# Side-chain swaps in a nanobody directed at YejG

YejG is an uncharacterized protein from *Escherichia coli* O6:H1. The site considered here comprised a largely helical surface and neighboring residues, including the C-terminal tail.

Target sequence: MTSLQLSIVHRLPQNYRWSAGFAGSKVEPIPQNGPCGDNSLVALKLLSPDGDNAWSVMYKLSQALSDIEVPCSVLECEGEPCLFVNRQDEFAATCRLKNFGVAIAEPFSNYNPF

Starting nanobody (VHH): EVQLVESGGGVVQPGRSLRLSCAASGFSISSYSMHWVRQAPGKGLEWIGNIWSSGSTRYNPSLKSLVTISRDDSTNTLYLQMNSLRAEDTAIYYCARAGFIFLGGSYWGKGTLVTVSS

Backbone model:
């Protein structure tokens, strides 16, 4: 592989919502069989072994999304930084991150030219 | 079967306007968030904007003053109006249907090439 550091993110299967009164700062999981709407949150987790640098990478990704006015938050989830994005913004966020050279782990999707 | 077919691309002079179309089949465009994305030669994907099922639109701030997304539910067609085209707007333009949550993928058209050249 080249010496370039490529960030790889994985969309977690768990869906989230903002805790009441804590939008932007605190999340809670939505039950696995519970209803999910466009207002639920998608969590992205960094898959690269990045140890001490994981938070720095996620903050850089969050800035990339904020630059196109996609609201997002970097919050700790099970000891690791996760980037939370509103589900209705998932497509725009994914395109933006791919524009920055971030790989998205998508094991099964329909045609995707990128 | 879901299909998206873009059209309306071609060679156009700087300063002109162009409207792209995206004909959808196999689903109703009014039921999904529909997106426009472009990729200029040698560049990454650039998200242009979307129209939600409600009809509300949102745009990449860098392009907001230059583009308008609309749809015609009776013909199941998505549109991208582009104004005051510049050479840097040369790109392949794609329409896409956003996937549902983690179980669905996005569907993309094959793209239509817009070349802005004198």
């Amino acid at each position: 592989m080249t010496s370039l550091q490529l960030s790889i993110v994985h969309r977690l299967p768990q869906n989230y919502r903002w805790s009441a009164g804590f939008a932007g700062s605190k999340v809670e999981p939505i039950p696995q069989n519970g209803p999910c709407g466009d207002n639920s949150l998608v969590a992205l987790k960094l898959l690269s072994p990045d140890g001490d640098n994981a938070w720095s990478v996620m903050y850089k990704l969050s800035q990339a999304l904020s630059d196109i006015e996609v609201p997002c938050s970097v919050l700790e989830c099970e000891g690791e930084p996760c980037l939370f994005v509103n589900r209705q913004d998932e497509f725009a966020a994914t395109c933006r991150l791919k524009n920055f050279g971030v790989a998205i782990a998508e094991p099964f999707s329909n045609y995707n030219p990128f | 079967e879901v299909q998206l077919v873009e059209s309306g691309g071609g060679v156009v002079q700087p300063g002109r306007s162009l409207r792209l179309s995206c004909a959808a089949s196999g689903f109703s465009i009014s039921s999904y968030s529909m997106h426009w994305v472009r990729q200029a030669p040698g560049k990454g994907l650039e998200w242009i904007g979307n129209i939600w099922s409600s009809g509300s639109t949102r745009y990449n701030p860098s392009l907001k003053s230059l583009v308008t997304i609309s749809r015609d539910d009776s013909t199941n067609t998505l549109y991208l109006q582009m104004n005051s085209l510049r050479a840097e707007d040369t790109a392949i333009y794609y329409c896409a249907r956003a996937g549902f949550i983690f179980l669905g993928g996005s569907y993309w058209g094959k793209g239509t090439l817009v070349t802005v050249s004198s």

Residues are numbered sequentially along each chain, without an antibody scheme. All structures were predicted, and the effect of each swap was computed rather than measured.

In the starting model, binder residues His35, Val37, Trp47, Ala96, Ala98, Ser106 and Trp108 surrounded the target's Phe91. The framework also held the target's terminal Phe114, while Arg58 of CDR2 formed a salt bridge with target Asp89. Each design was compared with its parent sequence, the best found up to that point.

## Phenylalanine for Trp52, asparagine for Gly105, leucine for Ser106

With phenylalanine in place of Trp52 in CDR2, and asparagine and leucine in place of Gly105 and Ser106 in CDR3, predicted affinity fell sharply. Trp52 had rested against target Gln88 and Ser106 against target Phe91, while Gly105 had grazed target Ser109. No reliable complex emerged. Leucine may have crowded Phe91, but the swaps could not be judged separately, and all were dropped.

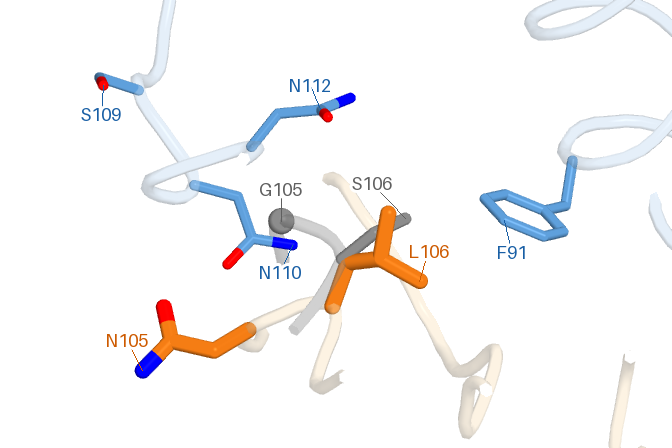
Leucine for Ser106 and asparagine for Gly105, old side chains gray and new ones orange, with target Phe91, Ser109 and Asn112 in blue. Throughout, dashed lines are the polar contacts of just the one model drawn; the description keeps to bonds found in a majority of the models.

## Aspartate for Leu103, alanine for Ser106

Aspartate in place of Leu103 and alanine in place of Ser106, both in CDR3, scored about level with the parent sequence. Leu103 had lacked a steady partner, whereas aspartate formed a salt bridge with target Arg11. It also approached target Glu90 and Glu106, whose like charges may have cancelled the benefit. Alanine preserved the packing against target Phe91. Neither swap was kept.

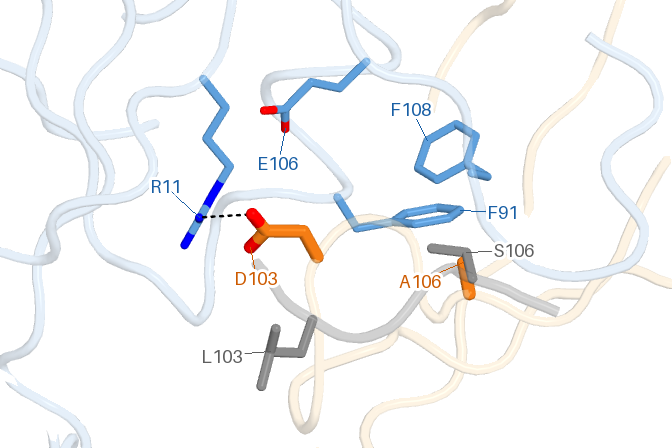
Aspartate for Leu103 and alanine for Ser106, with target Arg11, Phe91 and Glu106.

## Tyrosines for Phe100 and Phe102

A design with tyrosine in place of both Phe100 and Phe102 in CDR3 was predicted to bind more tightly and became the parent sequence. Position 100, previously unengaged, now lay against target Arg87 and made a backbone hydrogen bond with it. Position 102 lost its packing against target Arg11. The Arg87 contact might explain the gain, although neither tyrosine was tested alone.

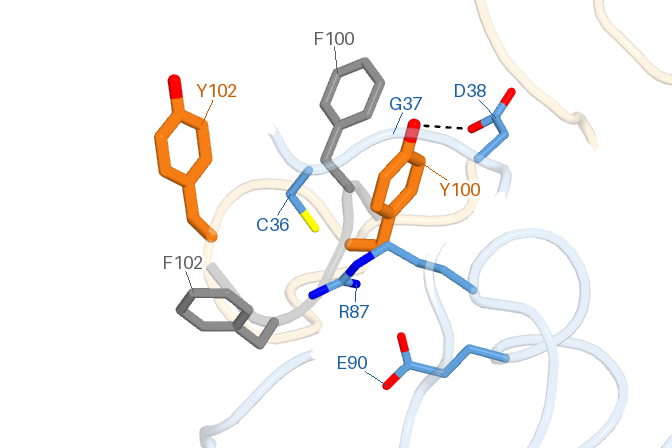
Tyrosines for Phe100 and Phe102, the old binder overlaid on the new pose, with target Asp38, Arg87 and Glu90.

## Phenylalanine for Trp52

Phenylalanine in place of Trp52, now alone, was slightly favored by the calculation and was carried forward. Both rings packed against target Gln88, so the contacts did not explain the difference. The result suggested that the first design had suffered mainly from its CDR3 swaps.

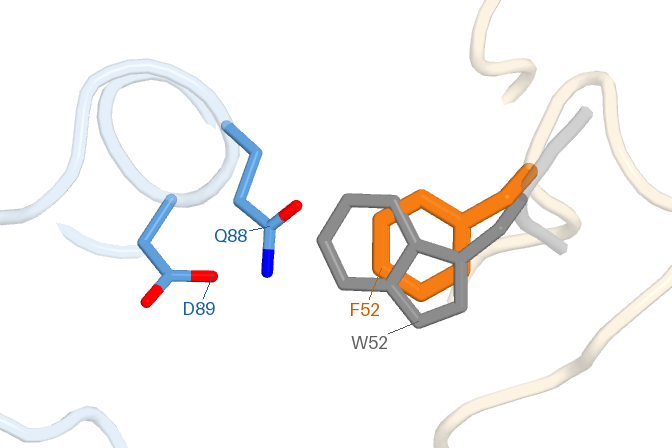
Phenylalanine for Trp52, with target Gln88 and Asp89.

## Threonine for Ser28, phenylalanines for Tyr100 and Tyr102

Predicted affinity hardly moved with threonine in place of Ser28 in CDR1 and phenylalanine in place of Tyr100 and Tyr102. Neither residue at position 28 engaged the target. Phe100 retained the backbone hydrogen bond to target Arg87, and Phe102 settled against target Arg11, Glu106 and Pro107, where tyrosine had made only glancing contacts. The two hydroxyl groups therefore seemed dispensable in this background. The parent sequence was retained.

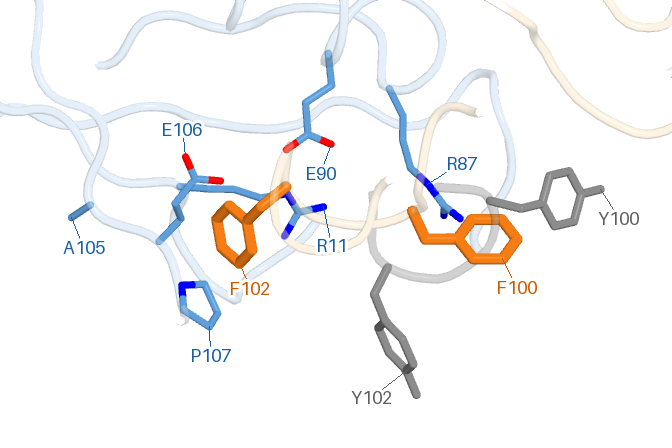
Phenylalanines for Tyr100 and Tyr102, the old binder overlaid on the new pose, with target Arg11, Arg87, Glu106 and Pro107.

## Lysine for Arg58, threonine for Tyr107

The calculation was indifferent to lysine in place of Arg58 combined with threonine in place of Tyr107 in CDR3. Lysine conserved the positive charge and the salt bridge to target Asp89, and added a hydrogen bond to the backbone of target Glu69. Threonine gave up only a marginal contact with target Tyr111. Neither swap was adopted.

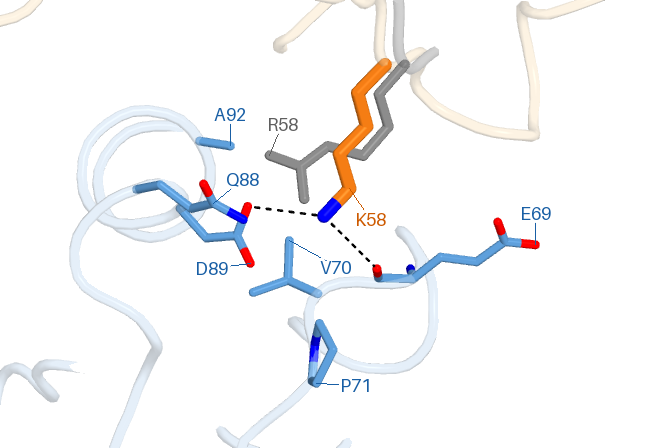
Lysine for Arg58, with target Glu69 and Asp89.

## Threonine for Ser28, glycine for Ser54, phenylalanine for Tyr100

The design carrying threonine in place of Ser28, glycine in place of Ser54 in CDR2 and phenylalanine in place of Tyr100 scored below the parent sequence and was discarded. Positions 28 and 54 had no steady target contact before or after. Phe100 lay against target Arg87 without the backbone hydrogen bond, and the binder shifted, parting its Leu45 from target Phe114 and its Trp47 from target Phe91. Because the other two swaps had been tolerated earlier, added flexibility from glycine was a plausible but unproven cause.

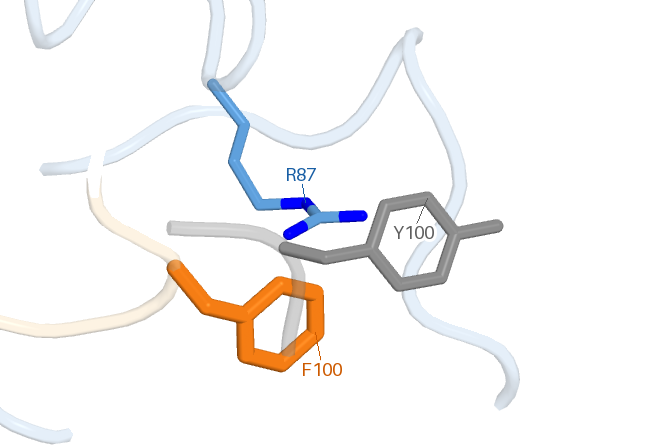
Phenylalanine for Tyr100, with target Arg87.

## Lysines for Arg58 and Gly104

Lysine in place of both Arg58 and Gly104 left predicted affinity essentially unchanged. Lys58 again engaged target Asp89 and Glu69. In CDR3, Lys104 packed against target Ser109 and hydrogen-bonded to its backbone, where glycine had made no steady contact. Lost packing, including that of binder Leu45 on target Phe114 and binder Ser106 on target Phe91, may have offset these additions. The parent sequence stood.

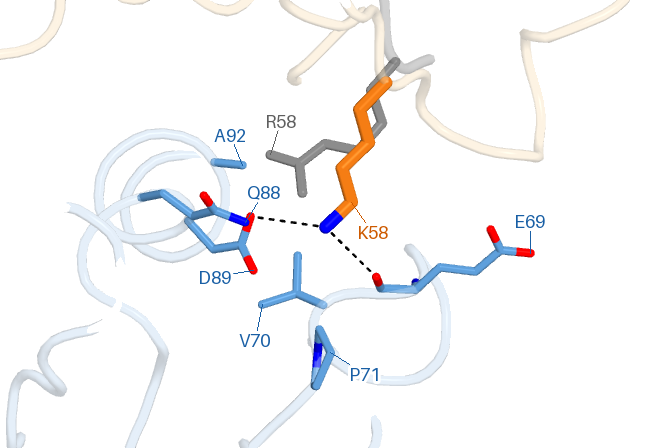
Lysine for Arg58, with target Glu69, Gln88 and Asp89.

## Phenylalanines for Ile29, Tyr100 and Tyr102

Phenylalanine in place of Ile29, Tyr100 and Tyr102 was strongly disfavored by the calculation, and the design was set aside. The binder could no longer be placed with confidence. In the parent sequence, Tyr100 had hydrogen-bonded to target Arg87, Tyr102 had brushed target Arg11 and Glu90, and Ile29 of CDR1 had made no steady contact. The same CDR3 pair had been tolerated before, so suspicion fell on position 29. This residue often faces into the nanobody fold, where a larger ring could distort the loops.

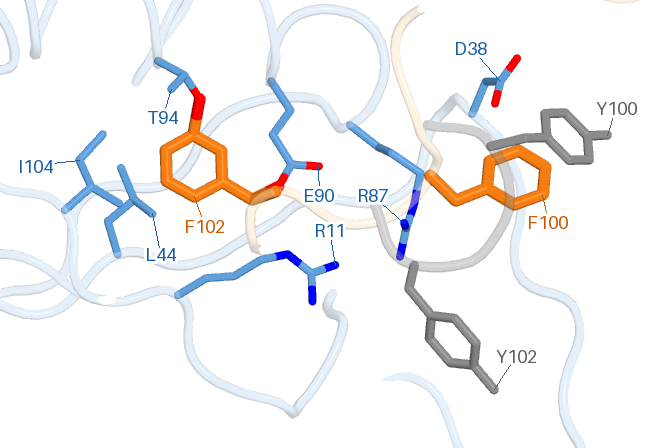
Phenylalanines for Tyr100 and Tyr102, the old binder overlaid on the new pose, with target Arg11, Arg87 and Glu90.

## Glutamates for Tyr100 and Ile101, leucine for Gly104

With glutamate in place of Tyr100 and Ile101 and leucine in place of Gly104, the design scored much like the parent sequence and was not kept. Glu100 maintained the backbone hydrogen bond to target Arg87, which evidently needed no aromatic ring. Ile101 had only grazed that arginine, whereas Glu101 formed a salt bridge with target Arg11. Leu104 gained a contact with target Pro107. Binder Ser106 and Trp108, however, lost their respective contacts with target Phe91 and Asn112, perhaps balancing the gains.

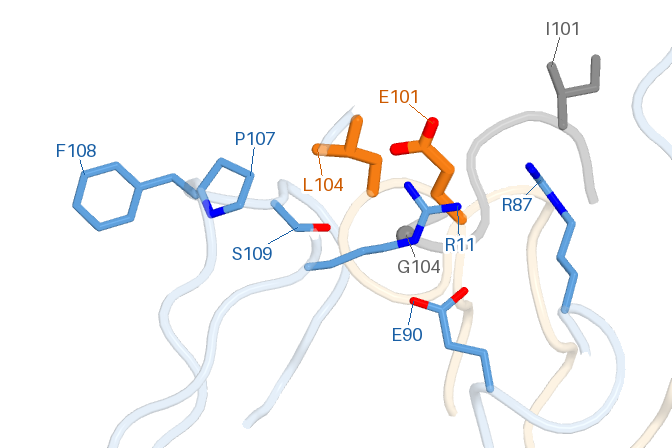
Glutamate for Ile101 and leucine for Gly104, the old binder overlaid on the new pose, with target Arg11, Arg87 and Pro107.

## Aspartate for Ser31, threonine for Ser56, glycine for Ile101

Aspartate in place of Ser31 in CDR1, threonine in place of Ser56 in CDR2 and glycine in place of Ile101 raised predicted affinity slightly, and all three entered the parent sequence. Positions 31 and 56 remained without steady partners. Gly101 exchanged isoleucine's faint contact with target Arg87 for a backbone hydrogen bond to target Glu90. Glycine may have let the CDR3 main chain approach the helix, although its contribution was not isolated.

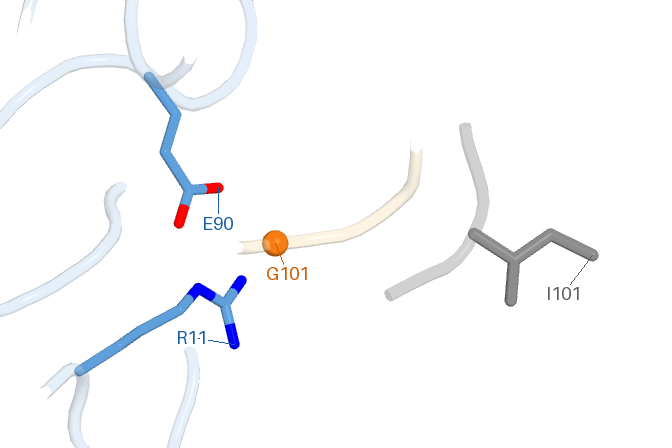
Glycine for Ile101, the old binder overlaid on the new pose, with target Arg11 and Glu90.

## Glycine for Leu103

Glycine in place of Leu103 was neither favored nor disfavored. By this stage the leucine lay against target Phe91, Thr94, Cys95 and Lys98, whereas glycine scarcely reached target Glu90. The binder shifted, giving up some contacts with the target's tail, while its Tyr100, Gly101 and Tyr102 found target Asp38, Arg11 and Phe108, respectively. This rearrangement may have compensated for the missing side chain. Leucine was retained.

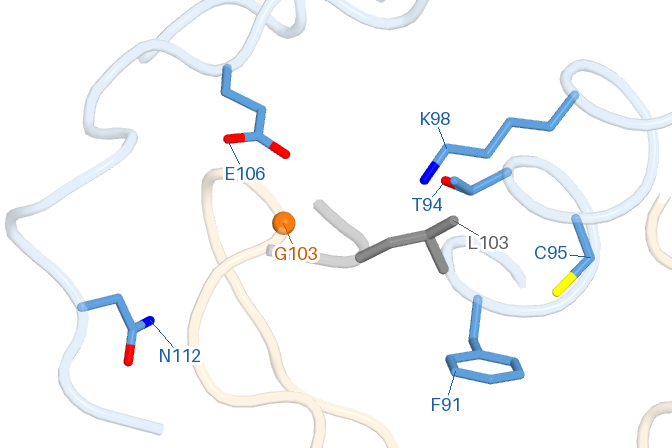
Glycine for Leu103, with target Phe91, Thr94, Cys95 and Lys98.

## Isoleucine for Gly101, phenylalanine for Tyr102

A design with isoleucine in place of Gly101 and phenylalanine in place of Tyr102 was predicted to bind about as tightly as the parent sequence. Ile101 kept the backbone hydrogen bond to target Glu90, so that bond did not require glycine, and added packing against target Arg11, Leu44 and Glu90. Tyr102 had contacted target Arg11, Glu90, Glu106 and Pro107. Phenylalanine occupied a more hydrophobic patch that included target Val9, Leu44, Leu97 and Ile104. The contacts did not reveal why this brought no gain, and neither swap was carried forward.

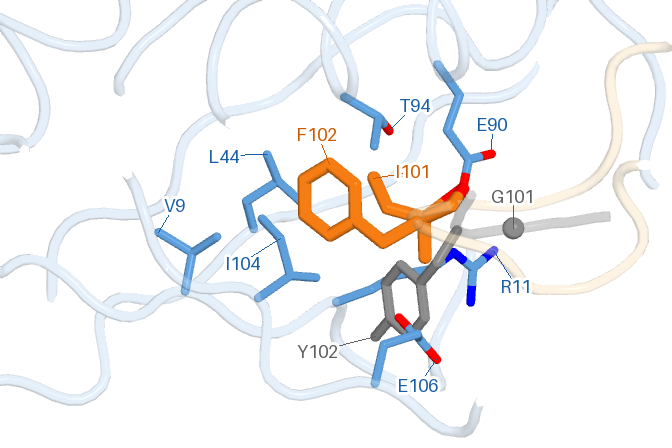
Isoleucine for Gly101 and phenylalanine for Tyr102, with target Val9, Arg11, Leu44, Glu90 and Ile104.

## Serine for Phe52, histidine for Tyr102

With serine in place of Phe52 and histidine in place of Tyr102, the nanobody was predicted to bind more weakly. Serine lost the packing against target Gln88. Histidine kept tyrosine's contacts with target Arg11 and Glu90, but traded packing on target Glu106 and Pro107 for a hydrogen bond to Glu106. Reduced packing at either position could have been responsible, and both swaps were rejected.

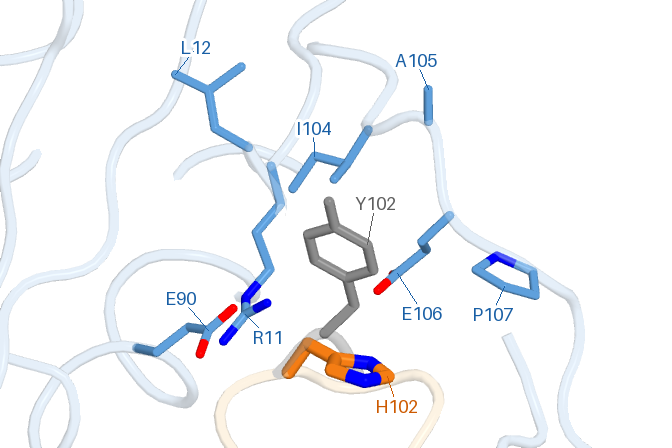
Histidine for Tyr102, with target Arg11, Glu90, Glu106 and Pro107.

## Leucine for Ala98, glutamine for Tyr102, lysine for Leu103

Leucine in place of Ala98, glutamine in place of Tyr102 and lysine in place of Leu103 scored far below the parent sequence and were not kept. The prediction gave no dependable arrangement of the two chains. Ala98 and Leu103 had both bordered target Phe91, so added bulk at one or charge at the other could have disrupted its enclosure. Glutamine also removed the ring that had lain against target Arg11, Glu106 and Pro107. These explanations could not be separated.

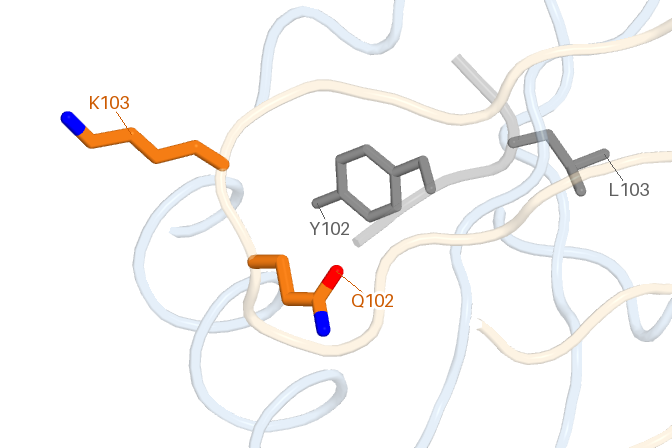
Glutamine for Tyr102 and lysine for Leu103, the old binder overlaid on the new pose, with no target residue near enough to draw.

## The resulting design and what the predictions favored

The best design carried aspartate in place of Ser31, phenylalanine in place of Trp52, threonine in place of Ser56, glycine in place of Ile101, and tyrosine in place of Phe100 and Phe102. It scored far above the starting nanobody, and its interface was predicted with moderate confidence.

Final sequence: EVQLVESGGGVVQPGRSLRLSCAASGFSISDYSMHWVRQAPGKGLEWIGNIFSSGTTRYNPSLKSLVTISRDDSTNTLYLQMNSLRAEDTAIYYCARAGYGYLGGSYWGKGTLVTVSS

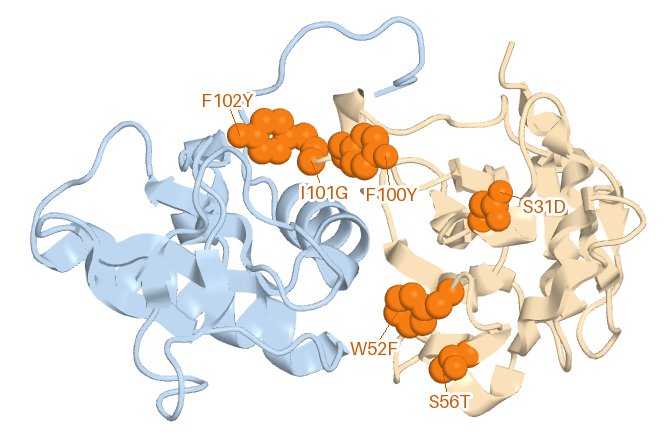
The whole final complex, with the target pale blue, the binder pale orange and side chains that differ from the start as orange spheres.

The predictions favored a binder that enclosed target Phe91 with His35, Val37, Trp47 and Trp108 and with small side chains at positions 96, 98 and 106. Framework residues Leu45, Tyr94 and Trp108 held target Phe114. Most of these positions were never varied, so their importance was inferred from the models. In CDR2, the calculation preferred an aromatic ring at position 52 against target Gln88, with phenylalanine slightly ahead of tryptophan. It accepted either arginine or lysine at position 58 opposite target Asp89.

In CDR3, the favored arrangement placed Tyr100 against target Arg87, the main chain of Gly101 and Tyr102 at target Glu90, and an aromatic ring at position 102 beside target Arg11, Glu106 and Pro107. Binder positions 100, 101, 103 and 104 tolerated varied side chains, and designs that added salt bridges there gained nothing overall. The changes to avoid, each seen only alongside other swaps, were bulky residues at binder positions 29, 98 and 106, glycine at 54, serine at 52, and histidine or glutamine at 102.